The target was a YolD-like protein from Acholeplasma laidlawii.

Target sequence: MRPYTDRGIIKYSPFDGLAGFVDMMQELRYRLNKKPKPELQEDKLEDMDRIMKSAIQDNKQVTIMYLDDGYVYEYKGFITKLDEINRLLFIDKIKYEINNVIDIIIE

Starting nanobody, numbered sequentially along the chain: QVQLQESGGGLVQPGGSLRLSCAASGTGFGDDVMGWYRQAPGKERELVASINFQGNTNYAESVEGRFTISRDNVKNTLYLQMNSLKPEDTAMYYCRDYETDSWGQGTQVTVSS

The predicted pose of the binder on its target:
């Protein structure tokens, strides 16, 4: 989920002078501020795996930090499914690719 | 989509017991993560108990040892057994399916002498 999802359908009109320029500059800033995917150390990956399994065993909420299209987001919820074969983590109703999760904590 | 309906609320004296039920229709809830919430007048809705896809449970400190969450996947019904009820347990009780973000309409529990 991106903070600028309302910009997913942007159509330029010849009658949208200054407003069209502002939208175009906002899109450029969005693309230029993207961050690369961090390289996580093996110790961190093992810690996150342990935290996920502990949260499931104790049925506790977690907060994850995940990378989407160069931006980092947070979400808090219950782990509702863990698919280790396809490397998917489900939190509440939302599906996440584990490879894009950069941190997880138990609340 | 799952549709949830709570029942089993009512008026009970302090120290009494009630068992709440939450029946699922439509697709049912299977092994979804489910929870019970409550909301007393003038307060925010709070989580009381939850059960996950492995059957592991968690309880609010205020109800631990007195309330038990369970479910019957054949009947698609979630339960909350409430024992040793206190006046502060008075609230509207709601069930939730986290996977679909579905809520029931609630059942009132009133504990008074």

Nothing was measured in the lab: every structure, and every effect of a mutation, was a computer prediction.

The first step changed the nanobody's Asn52 to Leu, and the modelled interaction became much weaker. In CDR2, Asn52 had hydrogen bonded to the backbone of target Ile56 and rested against target Asn59. The variant could not be placed reliably on the target. Leucine is close to asparagine in size but has no polar side-chain group, so the loss of that bond was a likely cause. The starting design remained the incumbent, the best design so far and the base for the next step.

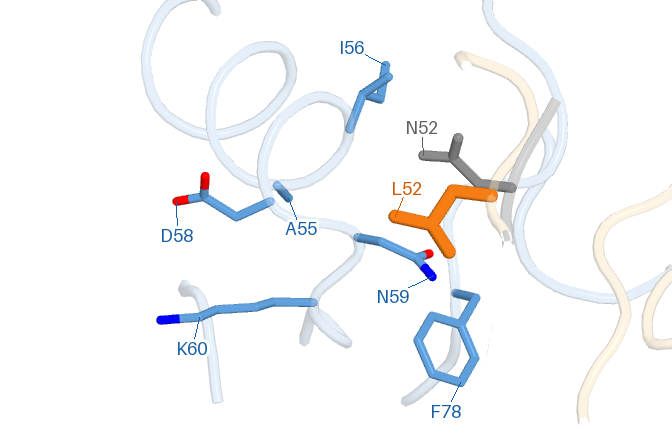
Asn52 to Leu, overlaid on the incumbent's pose near target Ile56 and Asn59, with the old side chain in gray, the new one in orange and target residues in blue. Dashes in these pictures mark polar contacts in a single prediction; the description keeps to bonds found in a majority of the models.

Step 2 combined Ser50 to Asn with Tyr98 to Lys, which greatly weakened the modelled interaction. Ser50 in CDR2 had hydrogen bonded to target Asn59 through both backbone and side chain, while Tyr98 in CDR3 had lain against target Phe78 and Asp92. No dependable binding orientation emerged. A longer side chain at 50 might have disturbed the bonding geometry, and lysine offered no ring to meet Phe78, but the two effects could not be separated.

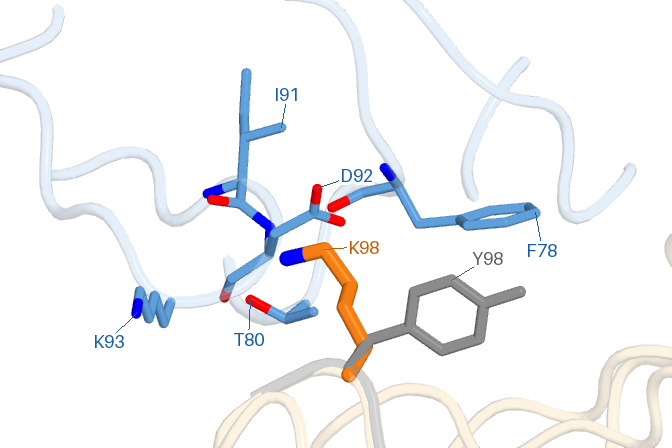
Tyr98 to Lys, overlaid on the incumbent's pose beside target Phe78, Asp92 and Lys93.

In step 3, Phe53 to Ile and Asn58 to Asp together gave a far weaker modelled interaction. Phe53 in CDR2 had spanned target Ile56, Ile79, Thr80 and Lys81, a surface that the smaller isoleucine would probably cover less well. The nanobody's Asn58 had touched target Asn59 and hydrogen bonded to its backbone, and aspartate replaced its donor group with a negative charge. Either change could have left the complex as poorly defined as it was.

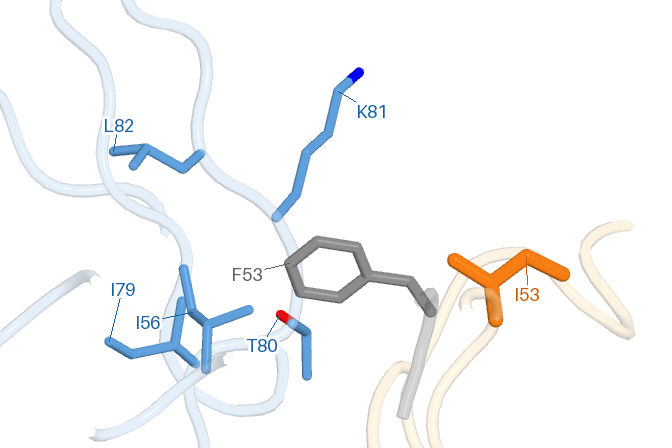
Phe53 to Ile, overlaid on the incumbent's pose among target Ile56, Ile79, Thr80 and Lys81.

Step 4 paired Ser50 to Tyr with Asn52 to Leu. The modelled interaction was much weaker, and the nanobody's position was uncertain. Both original residues had made hydrogen bonds, to target Asn59 and the backbone of target Ile56 respectively. Since Leu52 had been damaging alone, the step said little about tyrosine at 50, beyond showing that it did not compensate.

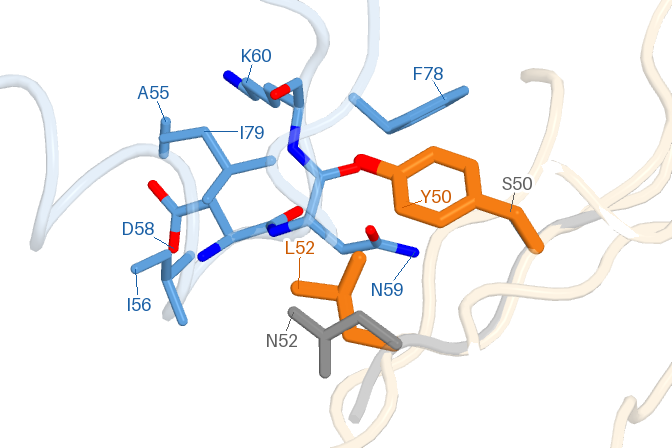
Ser50 to Tyr and Asn52 to Leu, overlaid on the incumbent's pose near target Ile56, Asn59 and Phe78.

With Glu99 to Asn in step 5, the modelled interaction grew stronger. This CDR3 residue lay against target Thr80 both before and after, so its contacts did not explain the gain. A shorter, neutral side chain may have fitted better there, and it removed a negative charge from the neighbourhood of target Asp92. The variant became the incumbent.

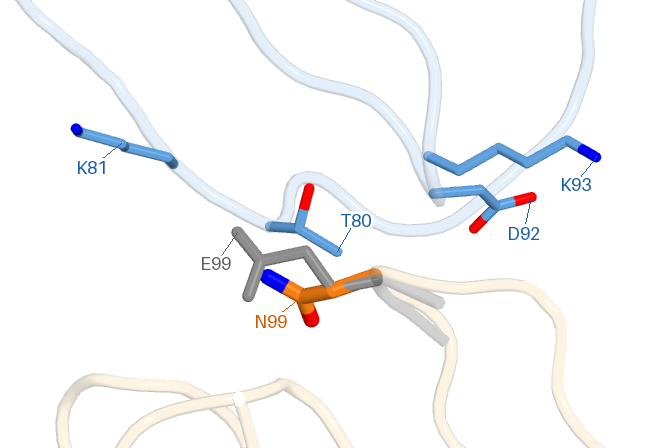
Glu99 to Asn, with target Thr80, Lys81, Asp92 and Lys93.

Step 6 introduced Asn58 to Asp, Tyr98 to Asp and Asp101 to Gly, and the modelled interaction weakened sharply. In the incumbent, Asn58 had bonded to target Asn59, and Asp101 in CDR3 had touched target Lys93. Tyr98 had contacted target Phe78 and Asp92 and shared a backbone-to-backbone hydrogen bond with Lys93. The variant had no reliable placement. Exchanging a ring for an acid beside Asp92 was one plausible cause, though all three mutations altered contacting residues.

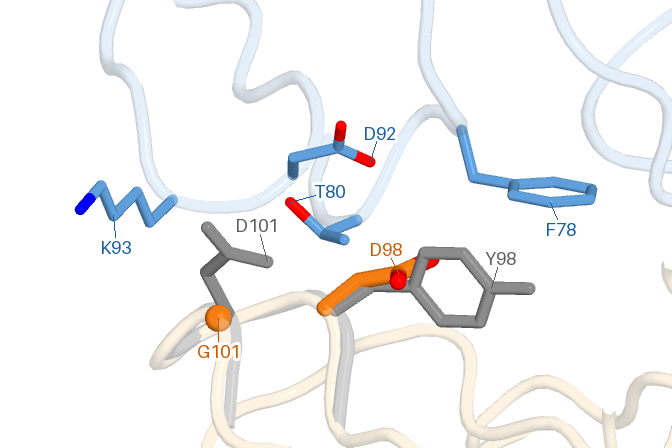
Tyr98 to Asp and Asp101 to Gly, overlaid on the incumbent's pose near target Phe78, Asp92 and Lys93.

Asn52 to Thr, in step 7, made the modelled interaction far weaker and left no well-defined complex. Threonine can donate a hydrogen bond, but it is shorter than asparagine and branches close to the backbone. Together with the leucine result, this suggested that bonding to target Ile56 while lying against target Asn59 required asparagine's particular reach and shape as well as its polarity.

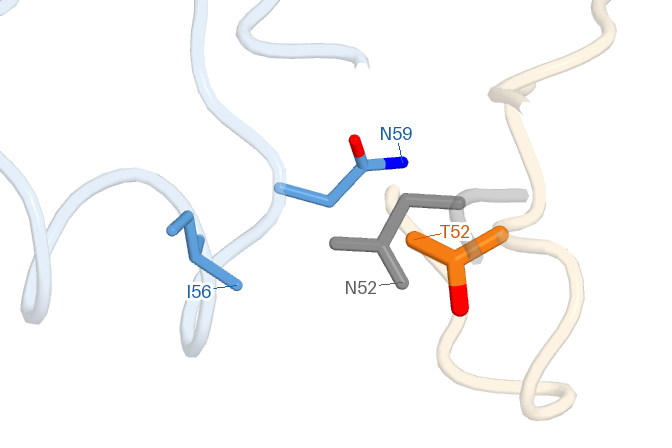
Asn52 to Thr, overlaid on the incumbent's pose next to target Ile56 and Asn59.

Step 8 made the mutations Phe53 to Leu, Tyr98 to Asp and Asn99 to Phe. A much weaker modelled interaction followed, without a trustworthy orientation. The variant had given up the ring that covered target Ile56 and Ile79 to Lys81, as well as the ring against target Phe78, and it carried a bulky group where Asn99 had met target Thr80. None of the three could be singled out.

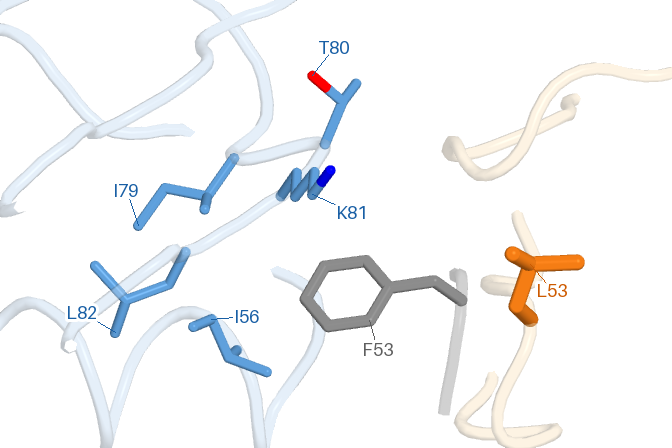
Phe53 to Leu, overlaid on the incumbent's pose with target Ile56, Ile79, Thr80 and Lys81.

Step 9 joined Val33 to Ser with Gln54 to Leu, and the modelled interaction strengthened. Val33 in CDR1 had touched target Phe78 and Thr80, whereas serine touched only Thr80. Leu54 in CDR2 rested on target Ile56 as glutamine had, but now paired one hydrophobic side chain with another. That better match may have helped, as might a small polar residue beside Thr80, but neither mutation was tested alone. Both passed into the new incumbent.

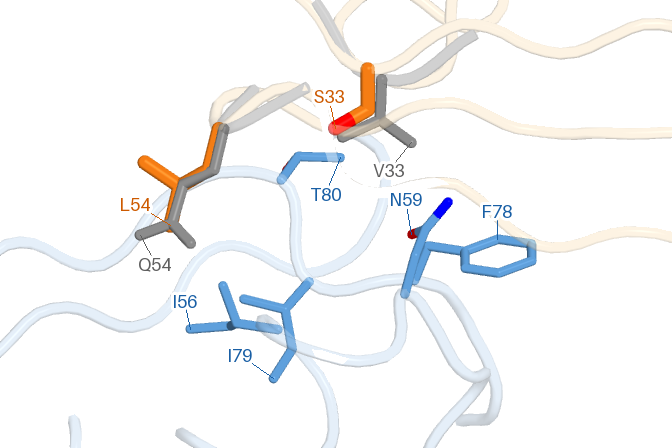
Val33 to Ser and Gln54 to Leu, with target Ile56, Phe78 and Thr80.

In step 10, Asn99 to Gly left the modelled interaction much weaker. Asparagine had sat against target Thr80; glycine lost that contact and only grazed target Asp92 and Lys93. Shortening this residue therefore seemed useful only while it could still reach Thr80. Glycine might also have made CDR3 more flexible.

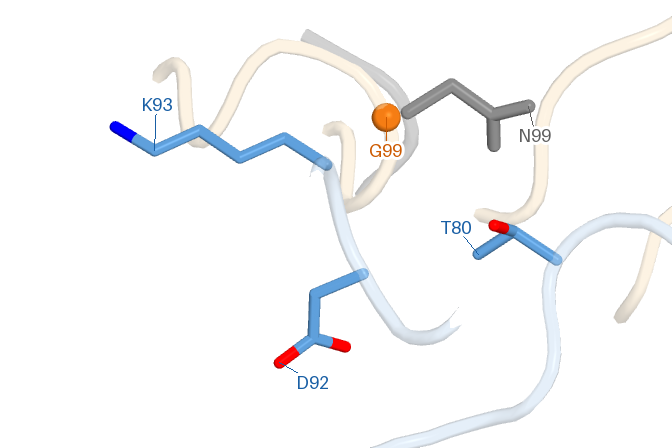
Asn99 to Gly, with target Thr80, Asp92 and Lys93.

Step 11 changed Tyr98 to Arg, greatly weakening the modelled interaction. Arginine still touched target Phe78, but the contact with target Asp92 and the backbone hydrogen bond with target Lys93 both disappeared. Its positive charge did not produce a salt bridge to Asp92. A ring at this position may have held the loop in register with the target in a way that a long, flexible side chain could not.

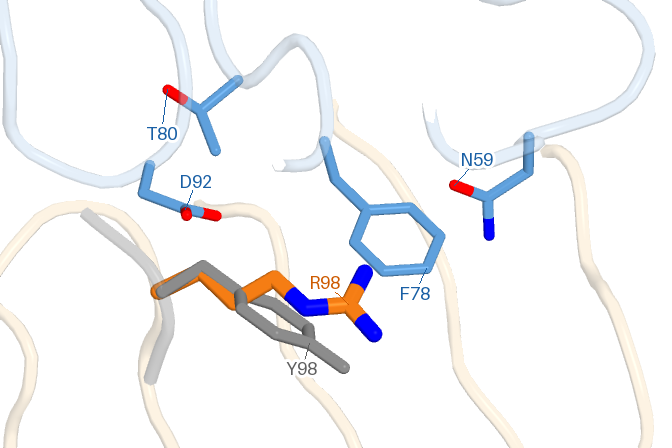
Tyr98 to Arg, with target Phe78, Thr80 and Asp92.

Step 12 applied Asn52 to Thr to the current incumbent, and the modelled interaction was again far weaker. Asn52 had still been bonding to the backbone of target Ile56 and touching target Asn59, and without it the nanobody's placement was unresolved. The addition of Ser33 and Leu54 had evidently not made it dispensable.

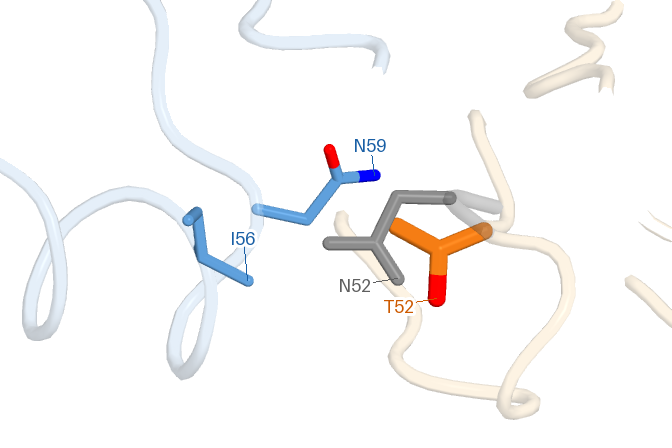
Asn52 to Thr, overlaid on the incumbent's pose beside target Ile56 and Asn59.

Ser33 to Gly, Asn58 to Asp and Tyr98 to Asn were combined in step 13, which gave a much weaker modelled interaction. No convincing complex was predicted. Glycine removed the side chain beside target Thr80, aspartate put a charge where Asn58 had rested on target Asn59, and asparagine replaced the ring on target Phe78. Asp58 had now appeared in several weakened variants, but always with other mutations, so its own effect remained unknown.

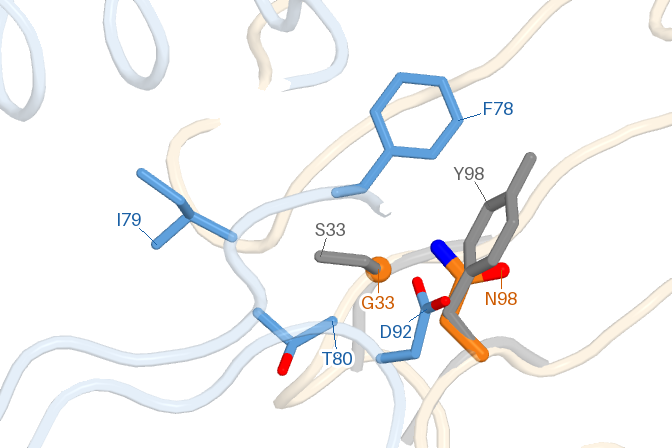
Tyr98 to Asn and Ser33 to Gly, overlaid on the incumbent's pose near target Phe78, Thr80 and Asp92.

Step 14 brought together Asn58 to Arg, Tyr98 to Lys and Asp101 to Glu. The modelled interaction became far weaker, with no settled orientation. The original residues had contacted target Asn59, Phe78, Asp92 and Lys93, and each replacement was flexible and charged. By analogy with arginine at the same position, Lys98 might have accounted for the loss, although the other two could have contributed.

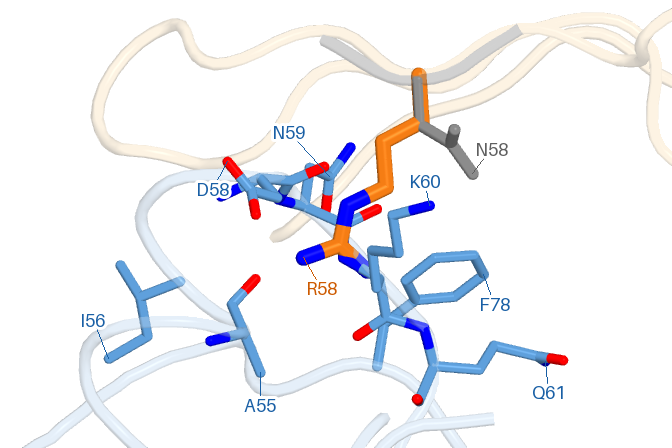
Asn58 to Arg, overlaid on the incumbent's pose near target Asp58, Asn59 and Lys60.

Step 15 changed Arg96 to Lys, Tyr98 to His and Thr100 to Phe, all in CDR3, and the modelled interaction was stronger. Histidine no longer touched target Asp92, but it kept a ring against target Phe78 and preserved the backbone bond with target Lys93. Arg96 had only brushed Asp92, and lysine made no lasting contact; Phe100, like threonine before it, hardly reached Lys93. Elsewhere, the nanobody's Asn58 gained a hydrogen bond to the backbone of the target's Asp58. A small shift in seating may have been responsible, but no single mutation could be credited. This variant took over as the incumbent.

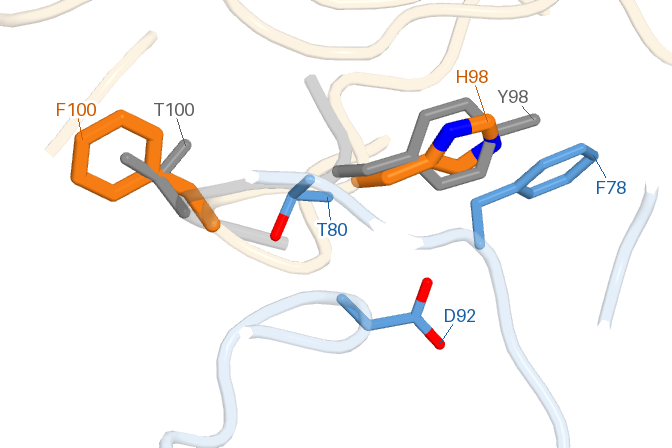
Tyr98 to His and Thr100 to Phe, with target Phe78, Thr80 and Asp92.

In step 16, Asn99 to Gln weakened the modelled interaction. Longer by one methylene group, glutamine made only glancing contact with target Thr80, Asp92 and Lys93, where asparagine had sat against Thr80. The nanobody's Asp101 gained a salt bridge to Lys93, but His98 lost its backbone bond with that residue. The extra length probably displaced the loop, consistent with the earlier preference for asparagine over glutamate.

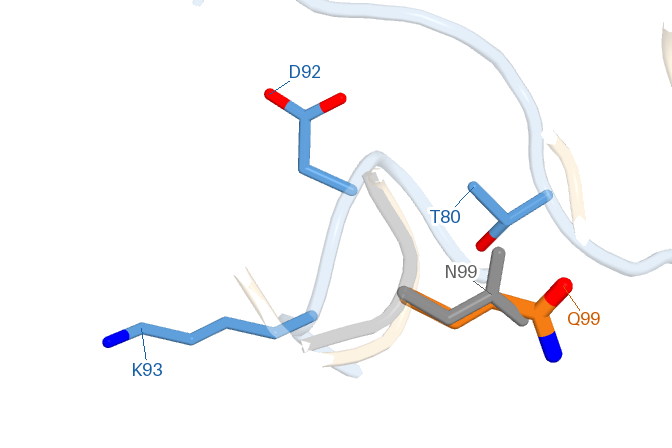
Asn99 to Gln, with target Thr80, Asp92 and Lys93.

Step 17 paired Phe53 to Tyr with Asn99 to His, and the modelled interaction was much weaker. Tyrosine kept the contacts with target Ile56, Thr80 and Lys81 and added a hydrogen bond to the backbone of target Leu82, but it lost target Ile79. His99 only skimmed target Thr80, Asp92 and Lys93, and the nanobody's Asp101 again formed a salt bridge with Lys93. The new polar bonds apparently did not make up for poorer packing, though the loss could not be divided between the mutations.

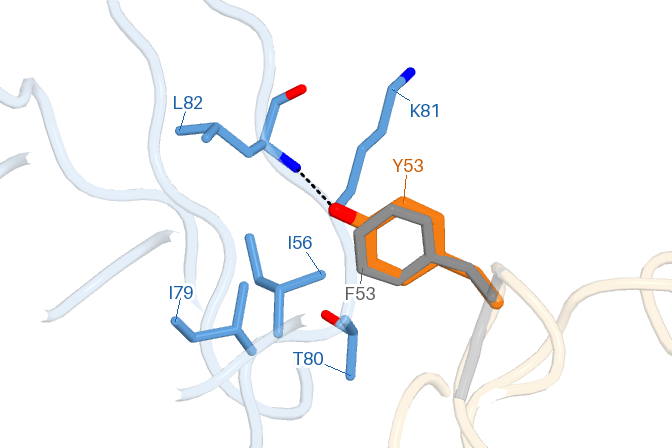
Phe53 to Tyr, with target Ile56, Ile79, Thr80, Lys81 and Leu82.

The best design overall came from step 15 and carried Ser33, Leu54, Lys96, His98, Asn99 and Phe100. Its interface was confidently predicted, and its modelled interaction was far stronger than that of the starting nanobody.

Final sequence: QVQLQESGGGLVQPGGSLRLSCAASGTGFGDDSMGWYRQAPGKERELVASINFLGNTNYAESVEGRFTISRDNVKNTLYLQMNSLKPEDTAMYYCKDHNFDSWGQGTQVTVSS

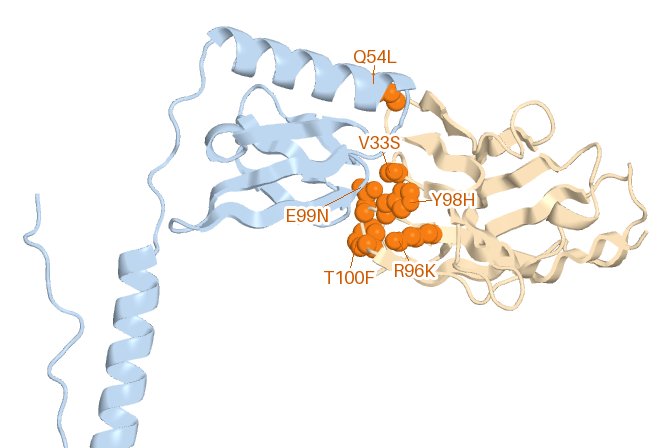
The whole final complex, with the target in pale blue, the nanobody in pale orange and the side chains that differ from the start as orange spheres.

The predictions favored a binder that met target Ile56 to Asn59 with hydrogen bonds, many of them to the backbone. The nanobody's Ser50, Asn52, Asn56 and Asn58 supplied these through short, neutral, polar residues, with the clearest evidence for Asn52. Beside them, Phe53 covered target Ile56 and Ile79 to Lys81, and Leu54 added hydrophobic contact with Ile56, although neither position was varied alone. Target Phe78 was met by framework Leu47 and by a ring at 98, either tyrosine or histidine, whose backbone bonded to target Lys93 alongside a contact from Asp101. Target Thr80 was best served by compact polar side chains, Asn99 and possibly Ser33.

The predictions argued against leucine or threonine at nanobody position 52, arginine at 98, and either removing or lengthening the side chain at 99. Less certainly, they discouraged replacing Phe53, enlarging Ser50 or placing a charge at 58. A salt bridge to target Lys93 was no substitute for close packing on Thr80 and a well-seated CDR3.